Student: What surface of the target does this nanobody cover?

Tutor: A mostly helical patch on an ATPase with chaperone activity from Pseudorhodoferax. Methionines, leucines and a cysteine lie among polar and basic side chains, with a loop alongside.

Student: Here is the target: MEDPNQTIIPAAFMALYSANGRPTATRAHVEARHDLCEDMAAQMTTLCDSLEHRHDLSKEEVLRRCWMGLLQDGSGVEPPEANWVVARTAELLEWPQPAFLQPAA

And the starting nanobody: EVQLVESGGGLVQPGGSLTLSCAASGFTSGLELMAWYRQAPGKKRELVAAIILNVFTEYMDSVKGRFTISRDNAKNSVYLQMNSLRAEDTAVYYCARLDLKTWRVDSWGQGTLVTVSS

The predicted pose of the binder on its target:
């Protein structure tokens, strides 16, 4: 439609912008949000490695604090995007997915 | 390259307060490791405070409880609130960006002078 070289967006990220099987935002908007979130996740992996070693924290606690930081106003991401960024960060680091991203029991 | 511009330095009496600002230009995601350093005459430049994501902060022992580092991602700015100032806080204060992996400074600001004197 607009750009024949569309960026591949992971299904889990697309799901943030879907309702009842239908998109809730334009493709261009979702692509821009995904680029920002993927870049943030990549930078966050470096941060998480550093913080684990410097602060002697468990992997889950490091991820939890980063997640809380992303939920603050002015972080640049919305809460569902923050969840995705942290999950993606854990995936890139090959760390266990943190329990706090699971639905409340 | 990120460029850093400090402001807010000046002369203040002991016990007083001062807010330093650091405006960064360039791309930021809010994940950058930012810090304030200071250098008193005849002394080594030393880390005062560091911040990431407004949830990870580090302070040198002598300033804990008196200084607060903060970040405004929308304004691309970092602040150092200095309260209960003492003569030994007299120094040139530098804003810095640190490499996330090594924690070594990769960009310095020009510095802003803080003088604490009666």

How are its variants judged?

Tutor: Every structure and every effect on binding here comes from computation, not experiment. Residues are numbered sequentially along each chain, not by an antibody scheme.

Student: The first step combines S29→T and L53→Y. Is that a stronger or weaker binder than the start?

Tutor: Much weaker, by prediction. S29 in CDR1 hydrogen-bonds to target Q43, and L53 in CDR2 rests against target C66. The variant has no reliable pose. Tyrosine may be too bulky there, but the two substitutions cannot be judged separately.

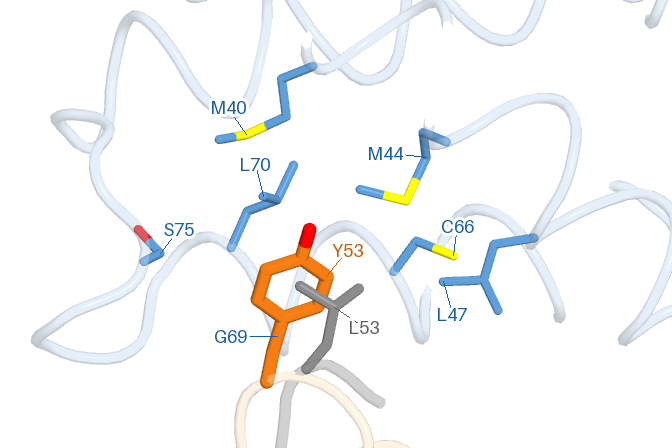
L53→Y near target M44, L47 and C66, with the old side chain gray, the new one orange and target residues blue. Dashes in these pictures mark polar contacts in a single prediction; some don't hold up in repeat predictions, and the text doesn't count them.

Student: Describe the binding consequence of L53→M with E58→T.

Tutor: Decline, and the predicted one is steep. Besides replacing the leucine against target C66, this removes CDR2's E58, which forms a salt bridge with target R54 and a hydrogen bond with target H55. No dependable pose emerges, and either change could be responsible.

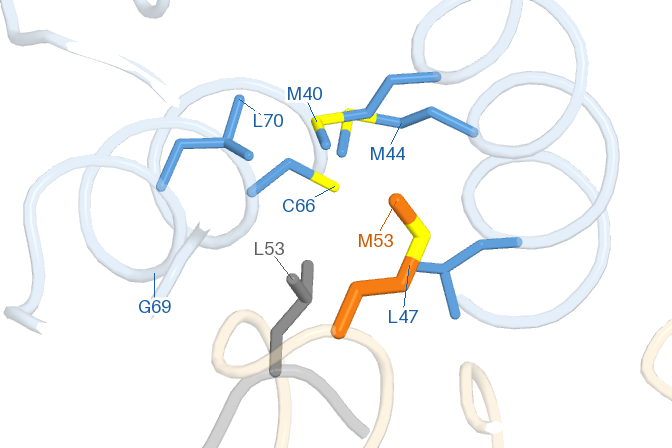
L53→M near target M44, L47, C66 and L70.

Student: Would W103→D disrupt binding?

Tutor: No, predicted binding looks undisturbed. W103 in CDR3 hydrogen-bonds to target S50 and lies against target R54. Aspartate instead forms a salt bridge with that arginine, while binder L31 loses touch with target Q43 and M44. The charge pair may offset the losses. Without a gain, the start remains the running best.

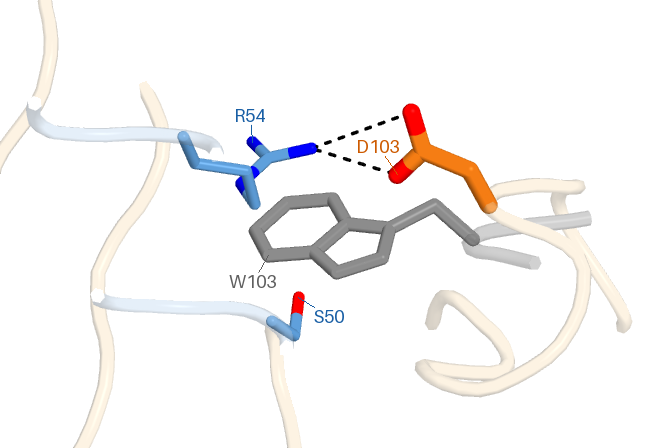
W103→D beside target S50 and R54.

Student: Is it true that E58→G would leave binding unaffected?

Tutor: No, binding is expected to drop sharply, and the nanobody can no longer be placed with confidence. Glycine has no side chain to offer target R54 or H55, which suggests that the glutamate helps anchor the complex.

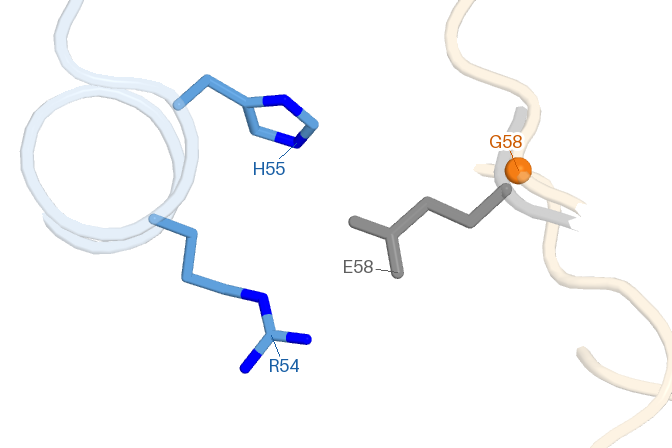
E58→G laid onto the earlier pose, beside target R54 and H55.

Student: What does I52→V do to the strength of the complex?

Tutor: It strengthens it greatly in the model, and this becomes the running best. Both side chains at this CDR2 position touch target L47, and binder L31 loses its contact with target M44, so the contacts don't explain the gain. Perhaps valine, one carbon smaller, fits more easily.

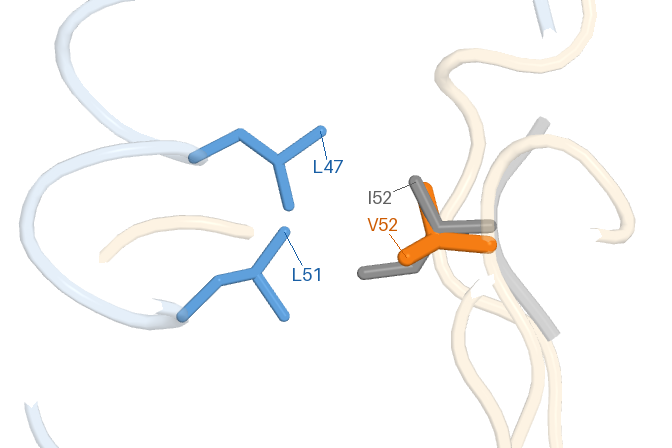
I52→V beside target L47 and L51.

Student: With V52 carried forward, is T28→L plus F56→V stronger or weaker than the running best?

Tutor: Far weaker, as computed, with no trustworthy pose. T28 in CDR1 has no steady target contact, whereas F56 in CDR2 nestles among target L51, V62, R65 and C66. Valine probably cannot fill the ring's space, though this step doesn't isolate it.

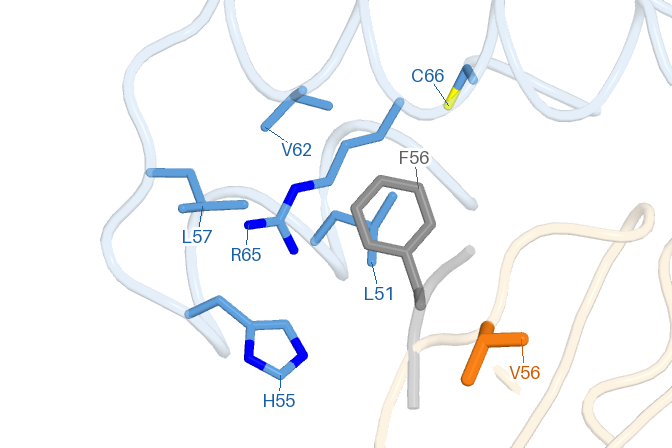
F56→V among target L51, V62, R65 and C66.

Student: How would you sum up the effect of W103→F?

Tutor: A large predicted decline. Phenylalanine touches target S50 and R54, but lacks tryptophan's ring NH and loses the hydrogen bond to that serine. Binder K101 also parts from target T46. Since aspartate is tolerated in the starting design, a polar interaction may matter more here than a ring alone.

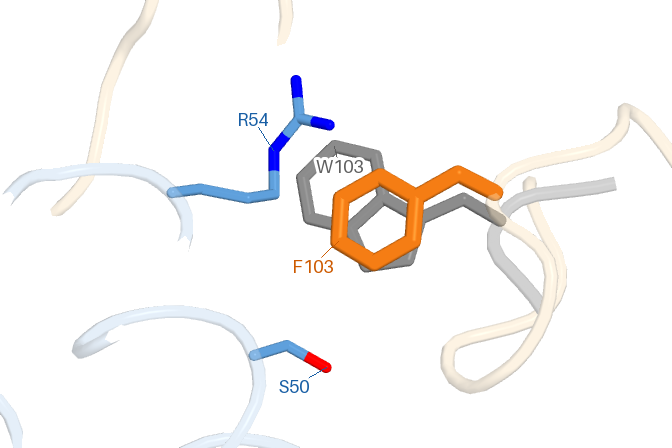
W103→F beside target S50 and R54.

Student: Would E58→D disrupt binding?

Tutor: Yes, severely, according to the prediction, which leaves the pose uncertain. Aspartate keeps the negative charge but is one methylene shorter, so the salt bridge to target R54 may depend on glutamate's reach.

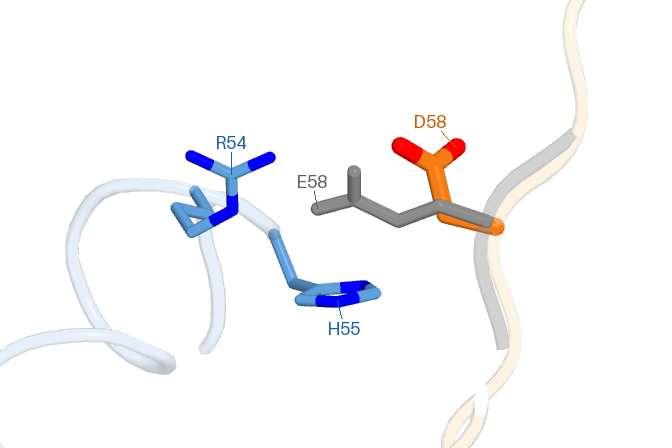
E58→D laid onto the earlier pose, near target R54 and H55.

Student: Would E58→T on its own leave binding unaffected?

Tutor: No, modelled binding falls steeply, again without a convincing pose. Threonine is short and neutral, and cannot form the salt bridge with target R54. Position 58 appears to need both length and charge.

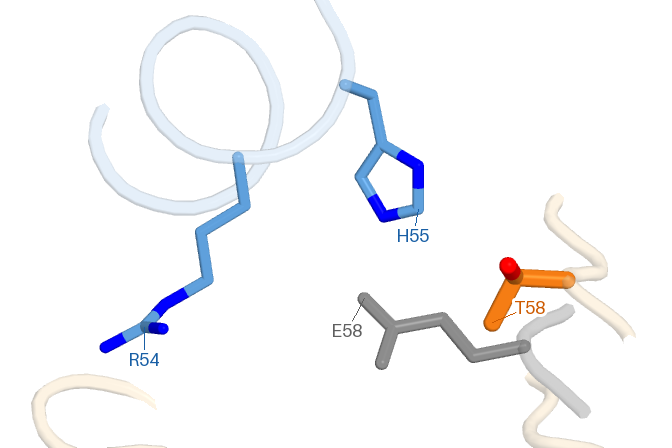
E58→T near target R54 and H55.

Student: What does D106→L do to the strength of the complex?

Tutor: It is predicted to weaken it. Neither residue at this CDR3 position touches the target steadily, so the contacts offer no explanation. An effect on the loop's shape is possible.

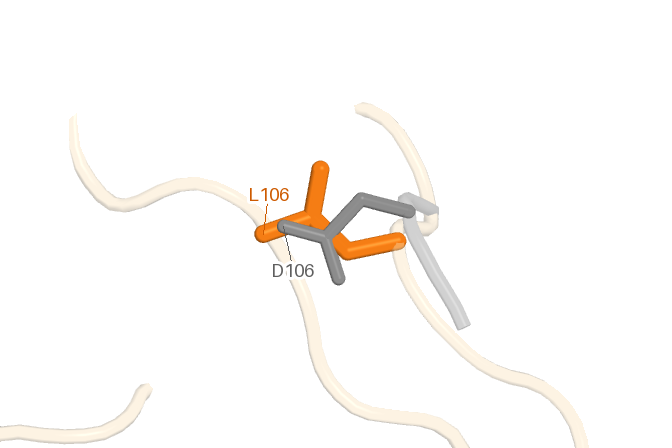
D106→L, with no target residue close enough to be drawn.

Student: Is the variant with L31→W and V52→A stronger or weaker?

Tutor: Neither: it is computed to be about on par, and the running best stays. L31 in CDR1 touches target M40 and Q43, but tryptophan finds no steady partner. Alanine still meets target L47. The pose shifts, with binder L53 moving from target C66 and G69 to Q43 and M44, and binder N54 switching its hydrogen bond from target Q72 to the G74 backbone. These new contacts may compensate for the old.

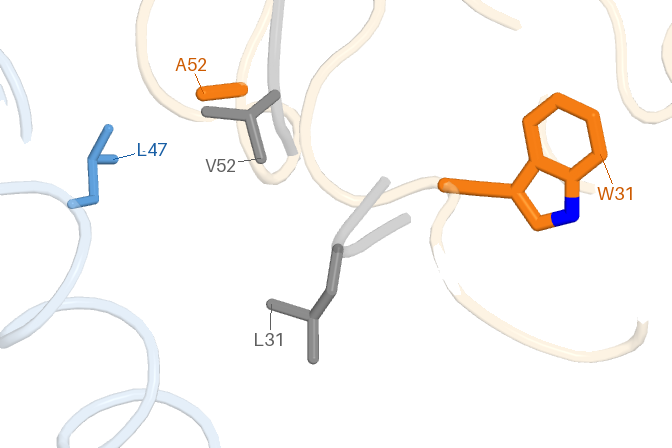
L31→W and V52→A with target L47, the old binder laid onto the new pose.

Student: In brief, what is the consequence of T28→D?

Tutor: A marked decline in predicted binding. Neither residue holds a steady target contact, yet the pose shifts. Binder V55 gains target L70, but binder L31 loses target M40, and binder L53 loses target C66 and G69. The added charge may act indirectly, by altering CDR1.

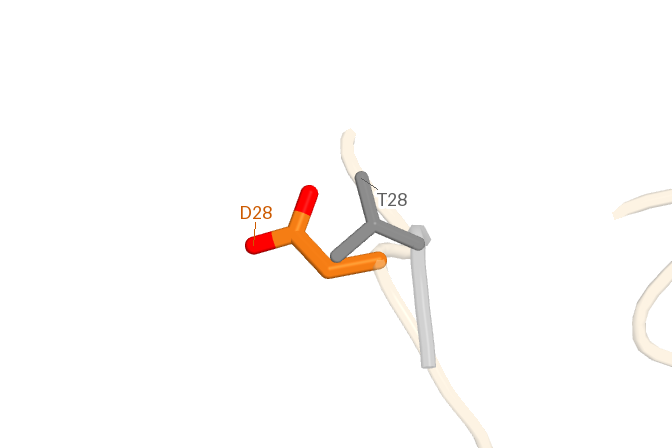
T28→D, the old binder laid onto the new pose, with no target residue near enough to be drawn.

Student: Would G30→V disrupt binding?

Tutor: No, it enhances modelled binding and joins V52 in the running best. The CDR1 glycine has no steady partner, while valine reaches S75 in the target's loop. The binder's framework N73 also gains a hydrogen bond to the backbone of target D73. Valine plausibly adds contact surface and restrains a flexible stretch.

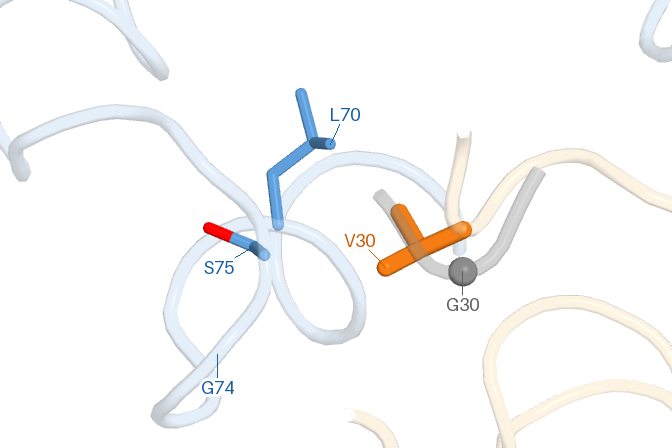
G30→V near target L70, G74 and S75.

Student: Is it true that V55→T with K101→R would leave binding unaffected?

Tutor: No, binding is expected to rise, and both are carried forward. V55 in CDR2 lies against target R65 and G69. Threonine, similar in size but bearing a hydroxyl, touches target R65 and M68 and hydrogen-bonds to the R65 backbone. In CDR3, K101 only grazes target T46, whereas arginine settles against it. Binder E58 loses its contacts with target H55. Either substitution, or both, could supply the gain.

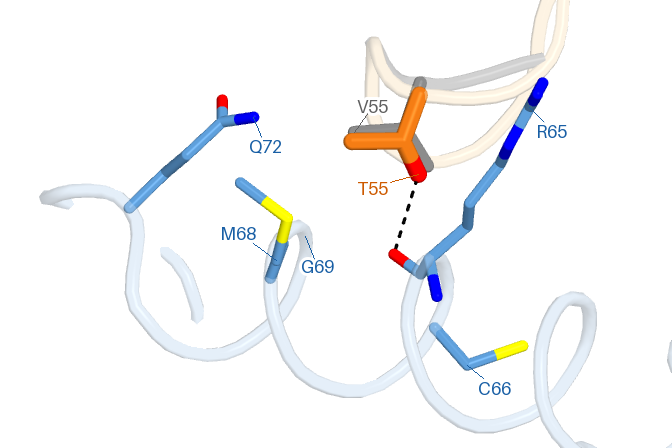
V55→T near target R65, M68 and G69.

Student: What does W103→F do to the complex in this new background?

Tutor: It weakens it, the model says. Here tryptophan lies against target S50, L51 and R54 and hydrogen-bonds to the serine. Phenylalanine keeps only the arginine contact. Binder L100 gains target L47, apparently too little to make up the difference.

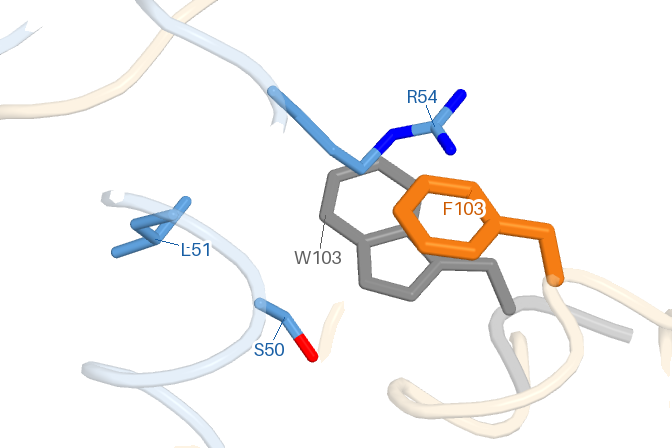
W103→F beside target S50, L51 and R54.

Student: And is E32→D together with W103→F stronger or weaker than the running best?

Tutor: Weaker, by prediction. Position 32 in CDR1 has no steady target contact with either acid. Phenylalanine touches target S50 and R54, and binder L100 again meets target L47, but tryptophan's hydrogen bond and its contact with target L51 are gone. The result resembles W103→F alone, with no sign of a rescue.

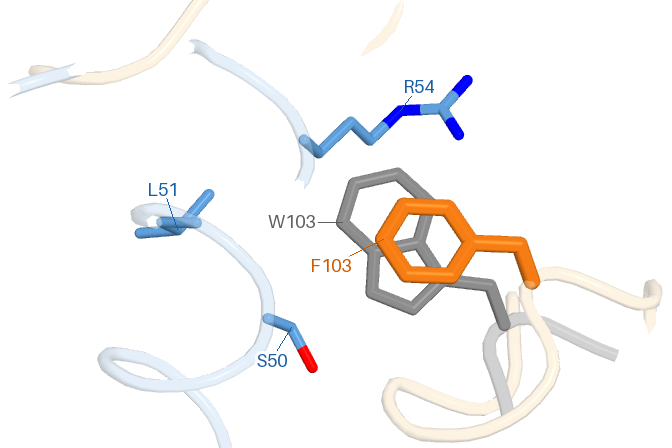
W103→F in the variant also carrying E32→D, beside target S50, L51 and R54.

Student: Give me a verdict on the effect of V30→Q.

Tutor: Decline, as computed. Glutamine still touches target S75, and binder E58 even regains its hydrogen bond and packing with target H55, so the contacts don't account for it. Compact, branched valine may suit this spot better than a long, flexible, polar chain.

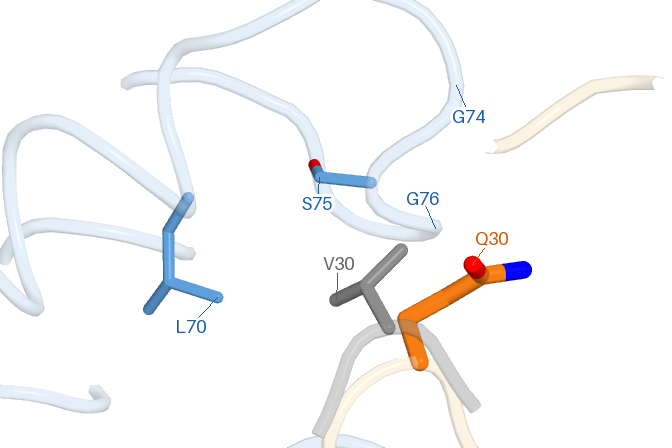
V30→Q near target L70, G74, S75 and G76.

Student: Which design comes out best overall?

Tutor: The one carrying G30→V, I52→V, V55→T and K101→R. It is predicted to bind far better than the start, and its interface is modelled with confidence.

Its sequence is: EVQLVESGGGLVQPGGSLTLSCAASGFTSVLELMAWYRQAPGKKRELVAAIVLNTFTEYMDSVKGRFTISRDNAKNSVYLQMNSLRAEDTAVYYCARLDLRTWRVDSWGQGTLVTVSS

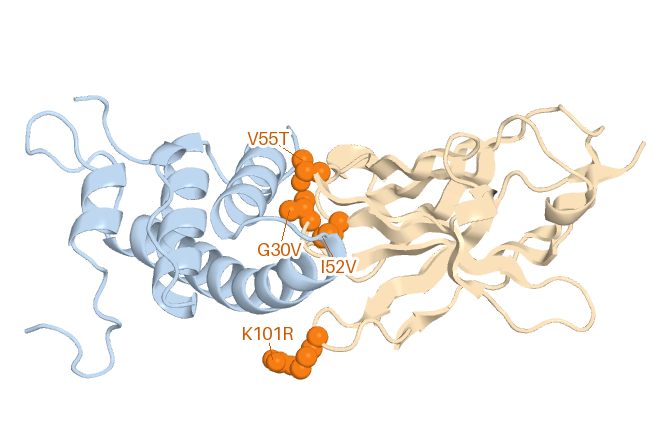
The final complex, with the target pale blue, the binder pale orange and side chains that differ from the start as orange spheres.

Student: So what does this target want from a binder?

Tutor: The predictions favor a hydrophobic centre built on CDR2: valine rather than isoleucine at 52 against target L47, leucine at 53 against target C66 and G69, and phenylalanine at 56 among target L51, V62, R65 and C66. The evidence for 53 and 56 comes only from paired substitutions.

Around that centre, they favor glutamate at 58 to reach target R54, valine at 30 against target S75, and tryptophan at 103 for both packing and a hydrogen bond to target S50, though aspartate does about as well in the starting design. Threonine at 55, bonding to the target's backbone, and arginine at 101, against target T46, are favored as a pair.

They argue against shortening or neutralizing binder E58, and against phenylalanine at 103 or glutamine at 30. They also disfavor aspartate at 28 and leucine at 106, even though neither position steadily touches the target.